# Side-chain edits to a minibinder against PaaJ

The starting design is an 86-residue helical minibinder modelled against phenylacetate-CoA oxygenase subunit PaaJ from Actinomycetota.

Target sequence: MGPRCIRRSGNQQMRSAQMLKAVRDAVAKVTDPEYPEVTIEQLGILERVFSSGESICIDLVPTRSGCPALEIIRTDVLAAAKDVGATSVSVKFCSDPVWTPDRITEDARHILAREFFVVIRNVDGSSKCPMCENSELENRSDVGSTPCRSVSWCAECRNPIEVIRR

Starting design: GLGPEDRDIVLEVLERRAEESFGDPELLSKLDKEILYILVVEKGEEAFELVKGKFPKSKLRKVKKMIELYQYMVYAEVIKKKRRLQ

The binder's helix 4 lies across the target, running from E115, F116 and F117 over a strand surface that includes V151, W153 and P160. Helix 1 and the following loop meet the target's R140, W153 and R158. All structures and effects described here are computed predictions, assessed at the interface, rather than measurements. Each variant is made from, and compared with, the best design so far, called the baseline.

## E to L at position 19

Changing E to L at position 19 is predicted to be harmless, with no gain, so the baseline stays. This helix 1 glutamate only grazes the target's R158, and leucine makes no lasting contact, suggesting that little depends on it.

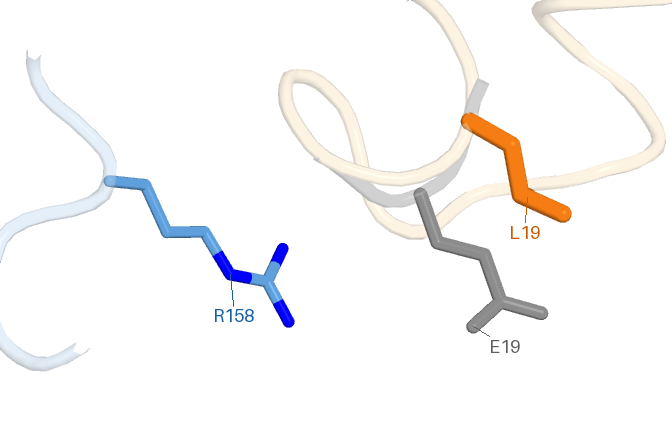
E to L at position 19 near the target's R158, with the old side chain gray, the new one orange and target residues blue. These views use one predicted model apiece and draw its polar contacts as dashes; some don't hold up in repeat predictions, and the text doesn't count them.

## M to Q at position 73

M to Q at position 73 is predicted to impair binding severely. In helix 4, methionine rests against the target's R140, V151, W153 and P160, whereas the variant has no reliable pose. Glutamine is similar in length, but its polar amide probably suits this largely nonpolar patch poorly.

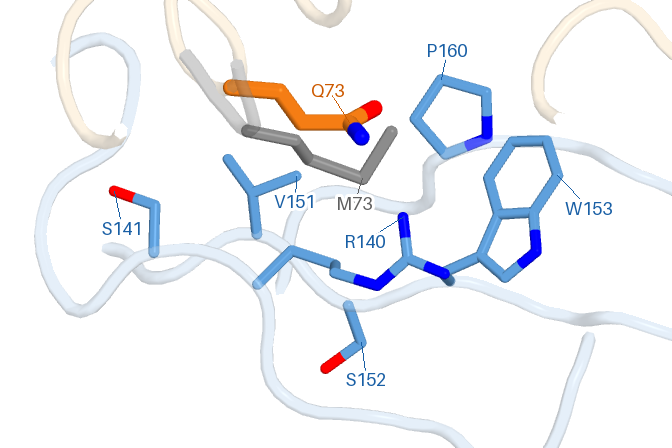
M to Q at position 73, with the target's R140, V151, W153 and P160.

## M to L at position 66

With M to L at position 66, predicted binding is essentially unchanged, and methionine stays. Leucine preserves this helix 4 residue's contact with the target's F117 and also reaches P160. One aliphatic side chain seems to serve as well as the other.

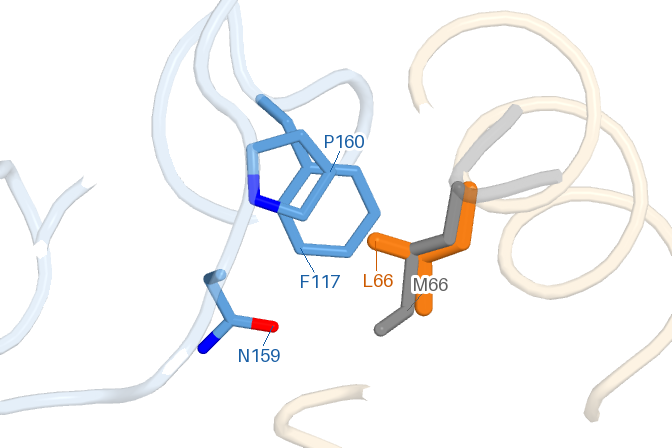
M to L at position 66, with the target's F117, N159 and P160.

## A to G at position 18 and F to Q at position 22

Together, A to G at position 18 and F to Q at position 22 are expected to help, and this variant becomes the baseline. Position 18, in helix 1, has no stable target contact before or after. In the next loop, F22 brushes the target's R158, while glutamine makes no persistent contact.

The contacts change elsewhere. The binder's R17 no longer sits near the like-charged target R140, though E20 loses its salt bridge to that residue and G23 its backbone hydrogen bond to R158. In helix 2, K33 now hydrogen-bonds to the target's N159 and C157 backbone, and E34 forms a salt bridge with R158. This exchange may explain the gain, which cannot be assigned to either edit alone.

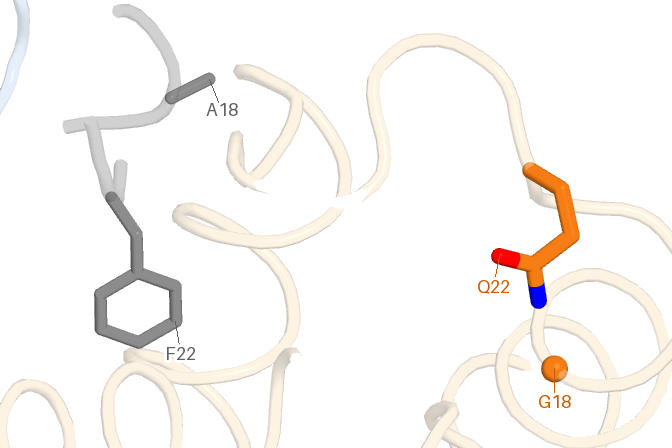
A to G at position 18 and F to Q at position 22, with the old binder laid onto the new pose and no target residue close enough to draw.

## E to D at position 26 and R to Q at position 61

Combining E to D at position 26 with R to Q at position 61 is predicted to destabilize the complex greatly. The loop residue E26 lies near the target's like-charged E115, while aspartate touches R158. In helix 4, R61 forms salt bridges with the target's E37 and E115; glutamine retains its packing on F116 but offers only a hydrogen bond to E37. The binder shifts, and the bonds from K33 and E34 disappear. Lost charge pairing is a plausible cause, though neither edit is tested alone.

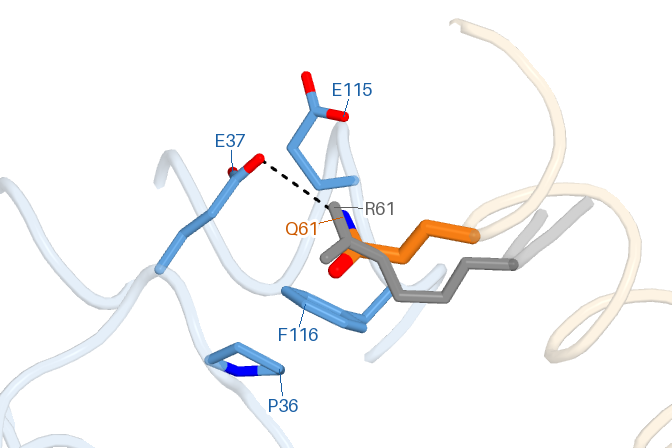
R to Q at position 61, with the target's P36, E37, E115 and F116.

## Y to F at position 72

Y to F at position 72 is expected neither to help nor to hurt, and is not carried forward. Both helix 4 rings lie against the target's G144, S145 and V151, with phenylalanine also touching V143. The hydroxyl appears dispensable.

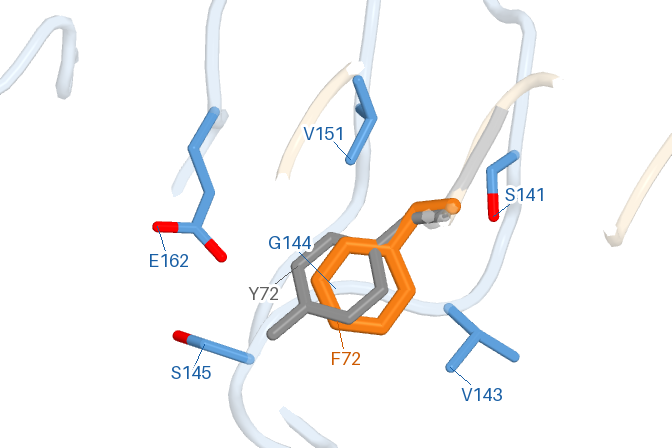
Y to F at position 72, with the target's V143, G144, S145 and V151.

## K to E at position 33

Changing K to E at position 33 is expected to hurt. Lysine donates hydrogen bonds to the target's C157 backbone and N159, which a carboxylate cannot do. Glutamate merely skims R158, the pose moves, and the binder's E34 loses its salt bridge.

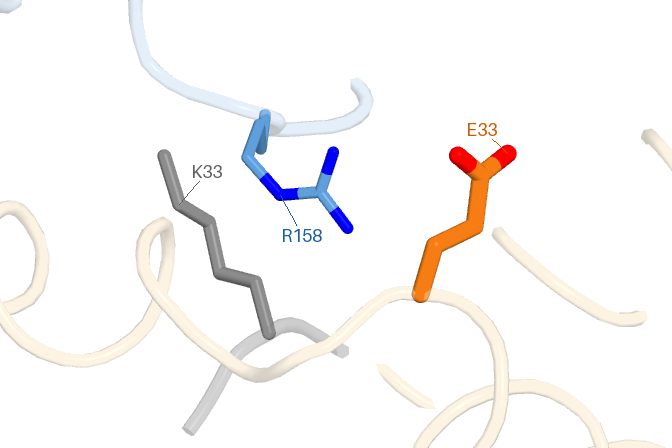
K to E at position 33 near the target's R158, with the old binder laid onto the new pose.

## M to F at position 73 and A to W at position 76

M to F at position 73, paired with A to W at position 76, is predicted to be very harmful. In the baseline, M73 contacts the target's R140, V151 and W153, and A76, a helical turn away, meets S141. No dependable pose emerges for the variant. The larger, stiffer side chains may crowd the surface, but either could be responsible.

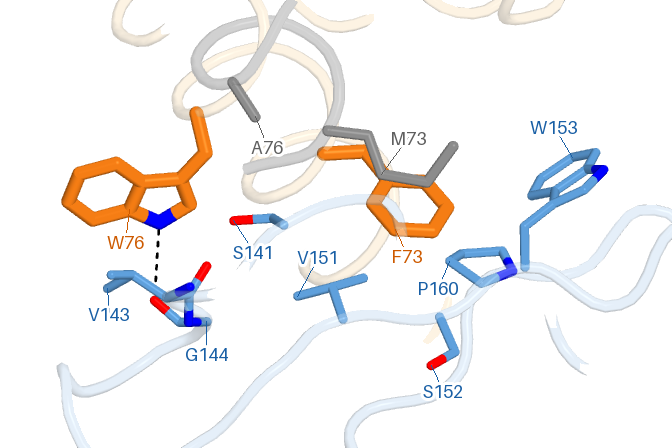
M to F at position 73 and A to W at position 76, with the target's S141, V151, W153 and P160.

## K to W at position 33 and K to F at position 62

A variant with K to W at position 33 and K to F at position 62 is predicted to impair binding sharply. Tryptophan gives up lysine's hydrogen bonds and only grazes the target's R158. In helix 4, phenylalanine keeps K62's packing on the target's E115 and F117 but cannot form its salt bridge to E115. The binder's R61 gains contact with the target's P36 but also loses its E115 bridge, and K65 leaves F117. Aromatic packing seems a poor replacement for these polar bonds, although the edits' shares are unknown.

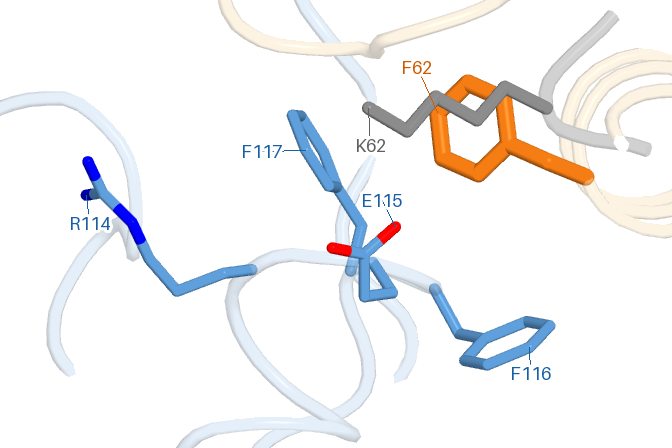
K to F at position 62, with the target's R114, E115, F116 and F117.

## E to D at position 34

E to D at position 34 is predicted to be neutral, leaving the baseline as it is. The shorter acid keeps the salt bridge to the target's R158 and also packs against it, so either length appears adequate.

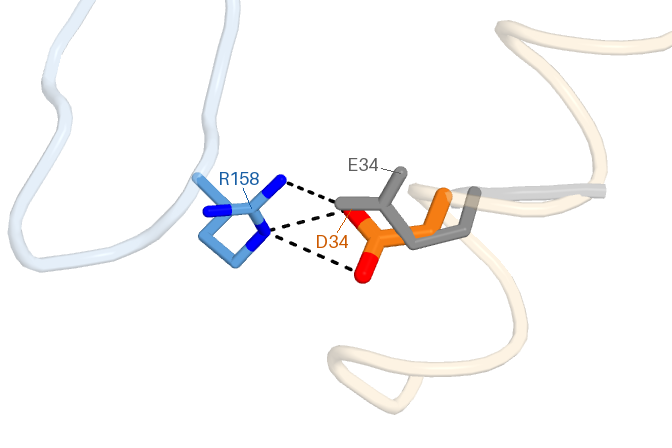
E to D at position 34, with the target's R158.

## K to V at position 65

K to V at position 65 is expected to hurt badly. This helix 4 lysine lies against the target's F116 and F117 and pairs with E162, despite the nearby positive R149. Valine keeps the aromatic contacts but loses the salt bridge. The pose shifts, bringing the binder's R17 onto the target's W153 and M66 onto N159, while K33 and E34 lose their bonds. The pairing with E162 may help hold the binder in register.

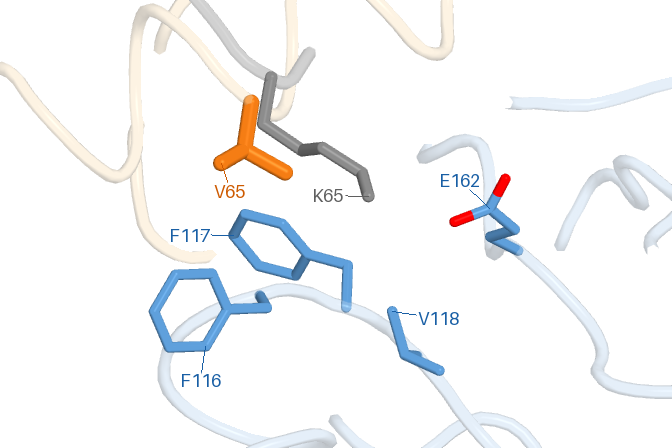
K to V at position 65, with the target's F116, F117 and E162.

## L to A at position 27 and L to K at position 69

Making L to A at position 27 alongside L to K at position 69 is predicted to destabilize the complex severely. The loop residue L27 has only glancing contact with the target's R114 and M131, whereas L69 in helix 4 nestles against V151, P160, I161 and E162. The variant finds no convincing pose. Placing a charge on that mostly hydrophobic surface is the likelier cause, though it is not isolated.

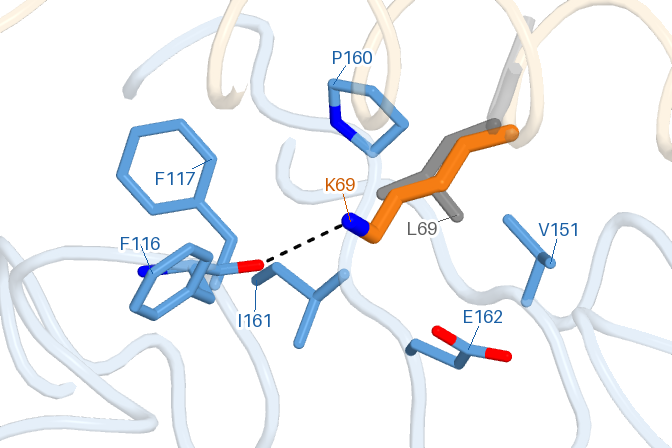
L to K at position 69, with the target's V151, P160, I161 and E162.

## K to R at position 62

K to R at position 62 is predicted to be harmless but no better, so lysine stays. Arginine preserves the salt bridge to the target's E115 and the contact with F117, while approaching the like-charged R114. Either basic residue seems acceptable.

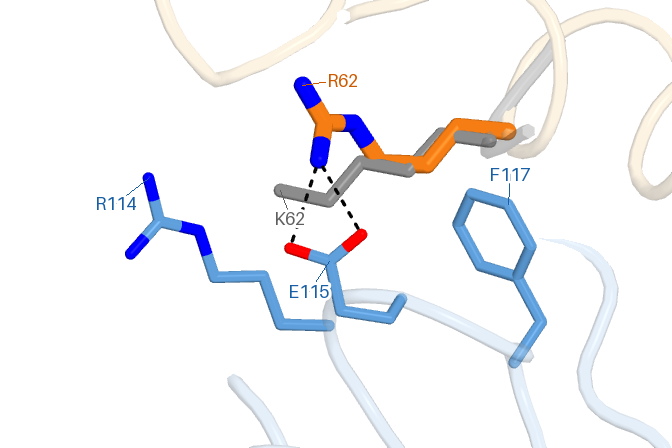
K to R at position 62, with the target's R114, E115 and F117.

## E to K at position 5 and K to E at position 33

E to K at position 5 together with K to E at position 33 is predicted to be harmful. Position 5, in helix 1, makes no steady contact in either form. This time E33 forms a salt bridge with the target's R140, and the binder's M73 gains contact with P160. These apparently fail to repay the lost hydrogen bonds to C157 and N159, in agreement with the edit at position 33 alone.

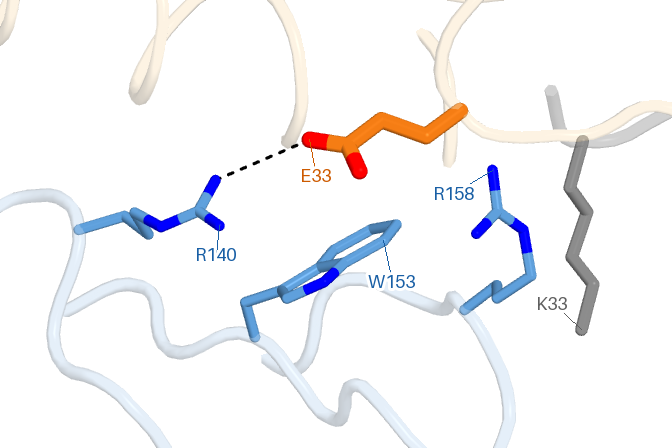
K to E at position 33, with the target's R140, W153 and R158 and the old binder laid onto the new pose.

## R to K at position 61 and Y to R at position 72

R to K at position 61 with Y to R at position 72 is expected to hurt greatly. The baseline's R61 pairs with the target's E37 and E115, and Y72 covers G144, S145 and V151, but the variant cannot be placed with confidence. Lysine keeps the charge at position 61, while arginine replaces a ring with a charged chain. The latter seems more disruptive, but both may contribute.

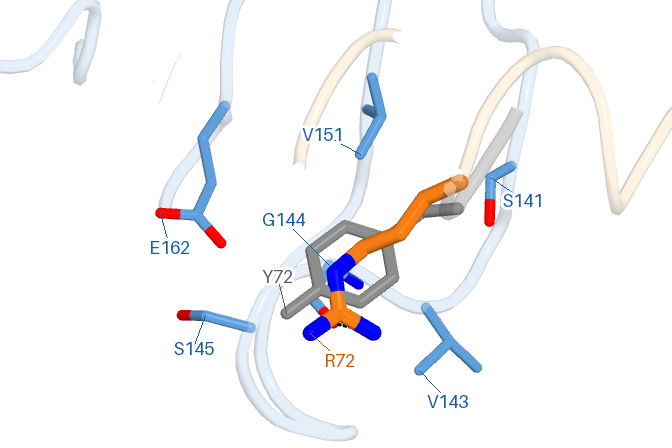
Y to R at position 72, with the target's G144, S145 and V151.

## M to Y at position 66

M to Y at position 66 is predicted to improve binding greatly, and this variant becomes the baseline. Methionine here contacts the target's F117 and P160. Tyrosine keeps both, and also packs against and hydrogen-bonds to N159. The binder's E26 now meets the target's F117 and M131 and makes a backbone hydrogen bond with N159. In exchange, the binder's R61 loses its salt bridge to E115, K65 its contact with F117, and L69 its contact with V151. Since leucine brought no gain on the earlier baseline, the benefit probably comes from a larger ring that can also hydrogen-bond.

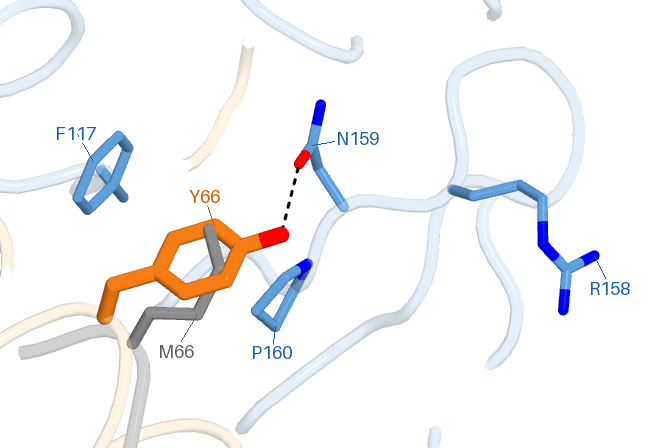
M to Y at position 66, with the target's F117, N159 and P160.

## K to D at position 65

K to D at position 65 is predicted to impair binding drastically. In the baseline, lysine packs on the target's F116, hydrogen-bonds to its backbone and pairs with E162. Aspartate yields no credible pose. It would put a negative charge near E162, and the target's positive R149 apparently cannot compensate. As with valine, the result suggests that lysine's charge matters.

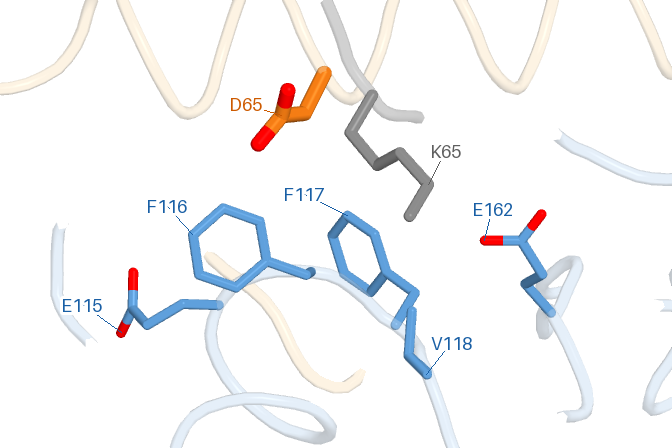
K to D at position 65, with the target's F116, F117 and E162 and the variant laid onto the earlier design's pose.

## The final design

The best design carries A to G at position 18, F to Q at position 22 and M to Y at position 66. Its interface is modelled with confidence, and it is predicted to bind far better than the start.

Final design: GLGPEDRDIVLEVLERRGEESQGDPELLSKLDKEILYILVVEKGEEAFELVKGKFPKSKLRKVKKYIELYQYMVYAEVIKKKRRLQ

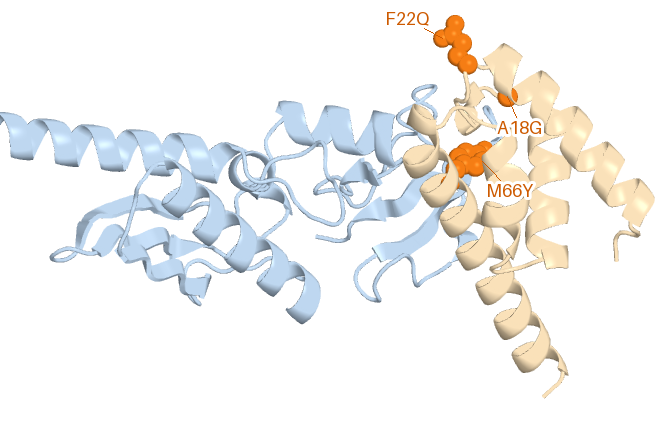
The final complex, with the target pale blue, the binder pale orange and side chains that differ from the start as orange spheres.

## What this target wants from a binder

The predictions favor an interface carried by the binder's helix 4, with nonpolar side chains over the target's V151, W153 and P160. They favor methionine at position 73, an aromatic ring at 72 and tyrosine at 66, where packing on the target's F117 and P160 combines with a hydrogen bond to N159. Leucine at 69 and a small residue at 76 also look worth keeping, though these are tested only in paired edits.

Around this patch, the predictions favor lysine at binder position 65 for the target's E162, lysine at 33 for C157 and N159, and either acid at 34 for R158. Lysine or arginine serves at 62, and paired edits tentatively support arginine at 61.

The predictions argue against a polar amide at 73, against valine or aspartate at 65, and against an acid at 33. Less certainly, they disfavor charges at 69 and 72 and added bulk at 73 and 76 together.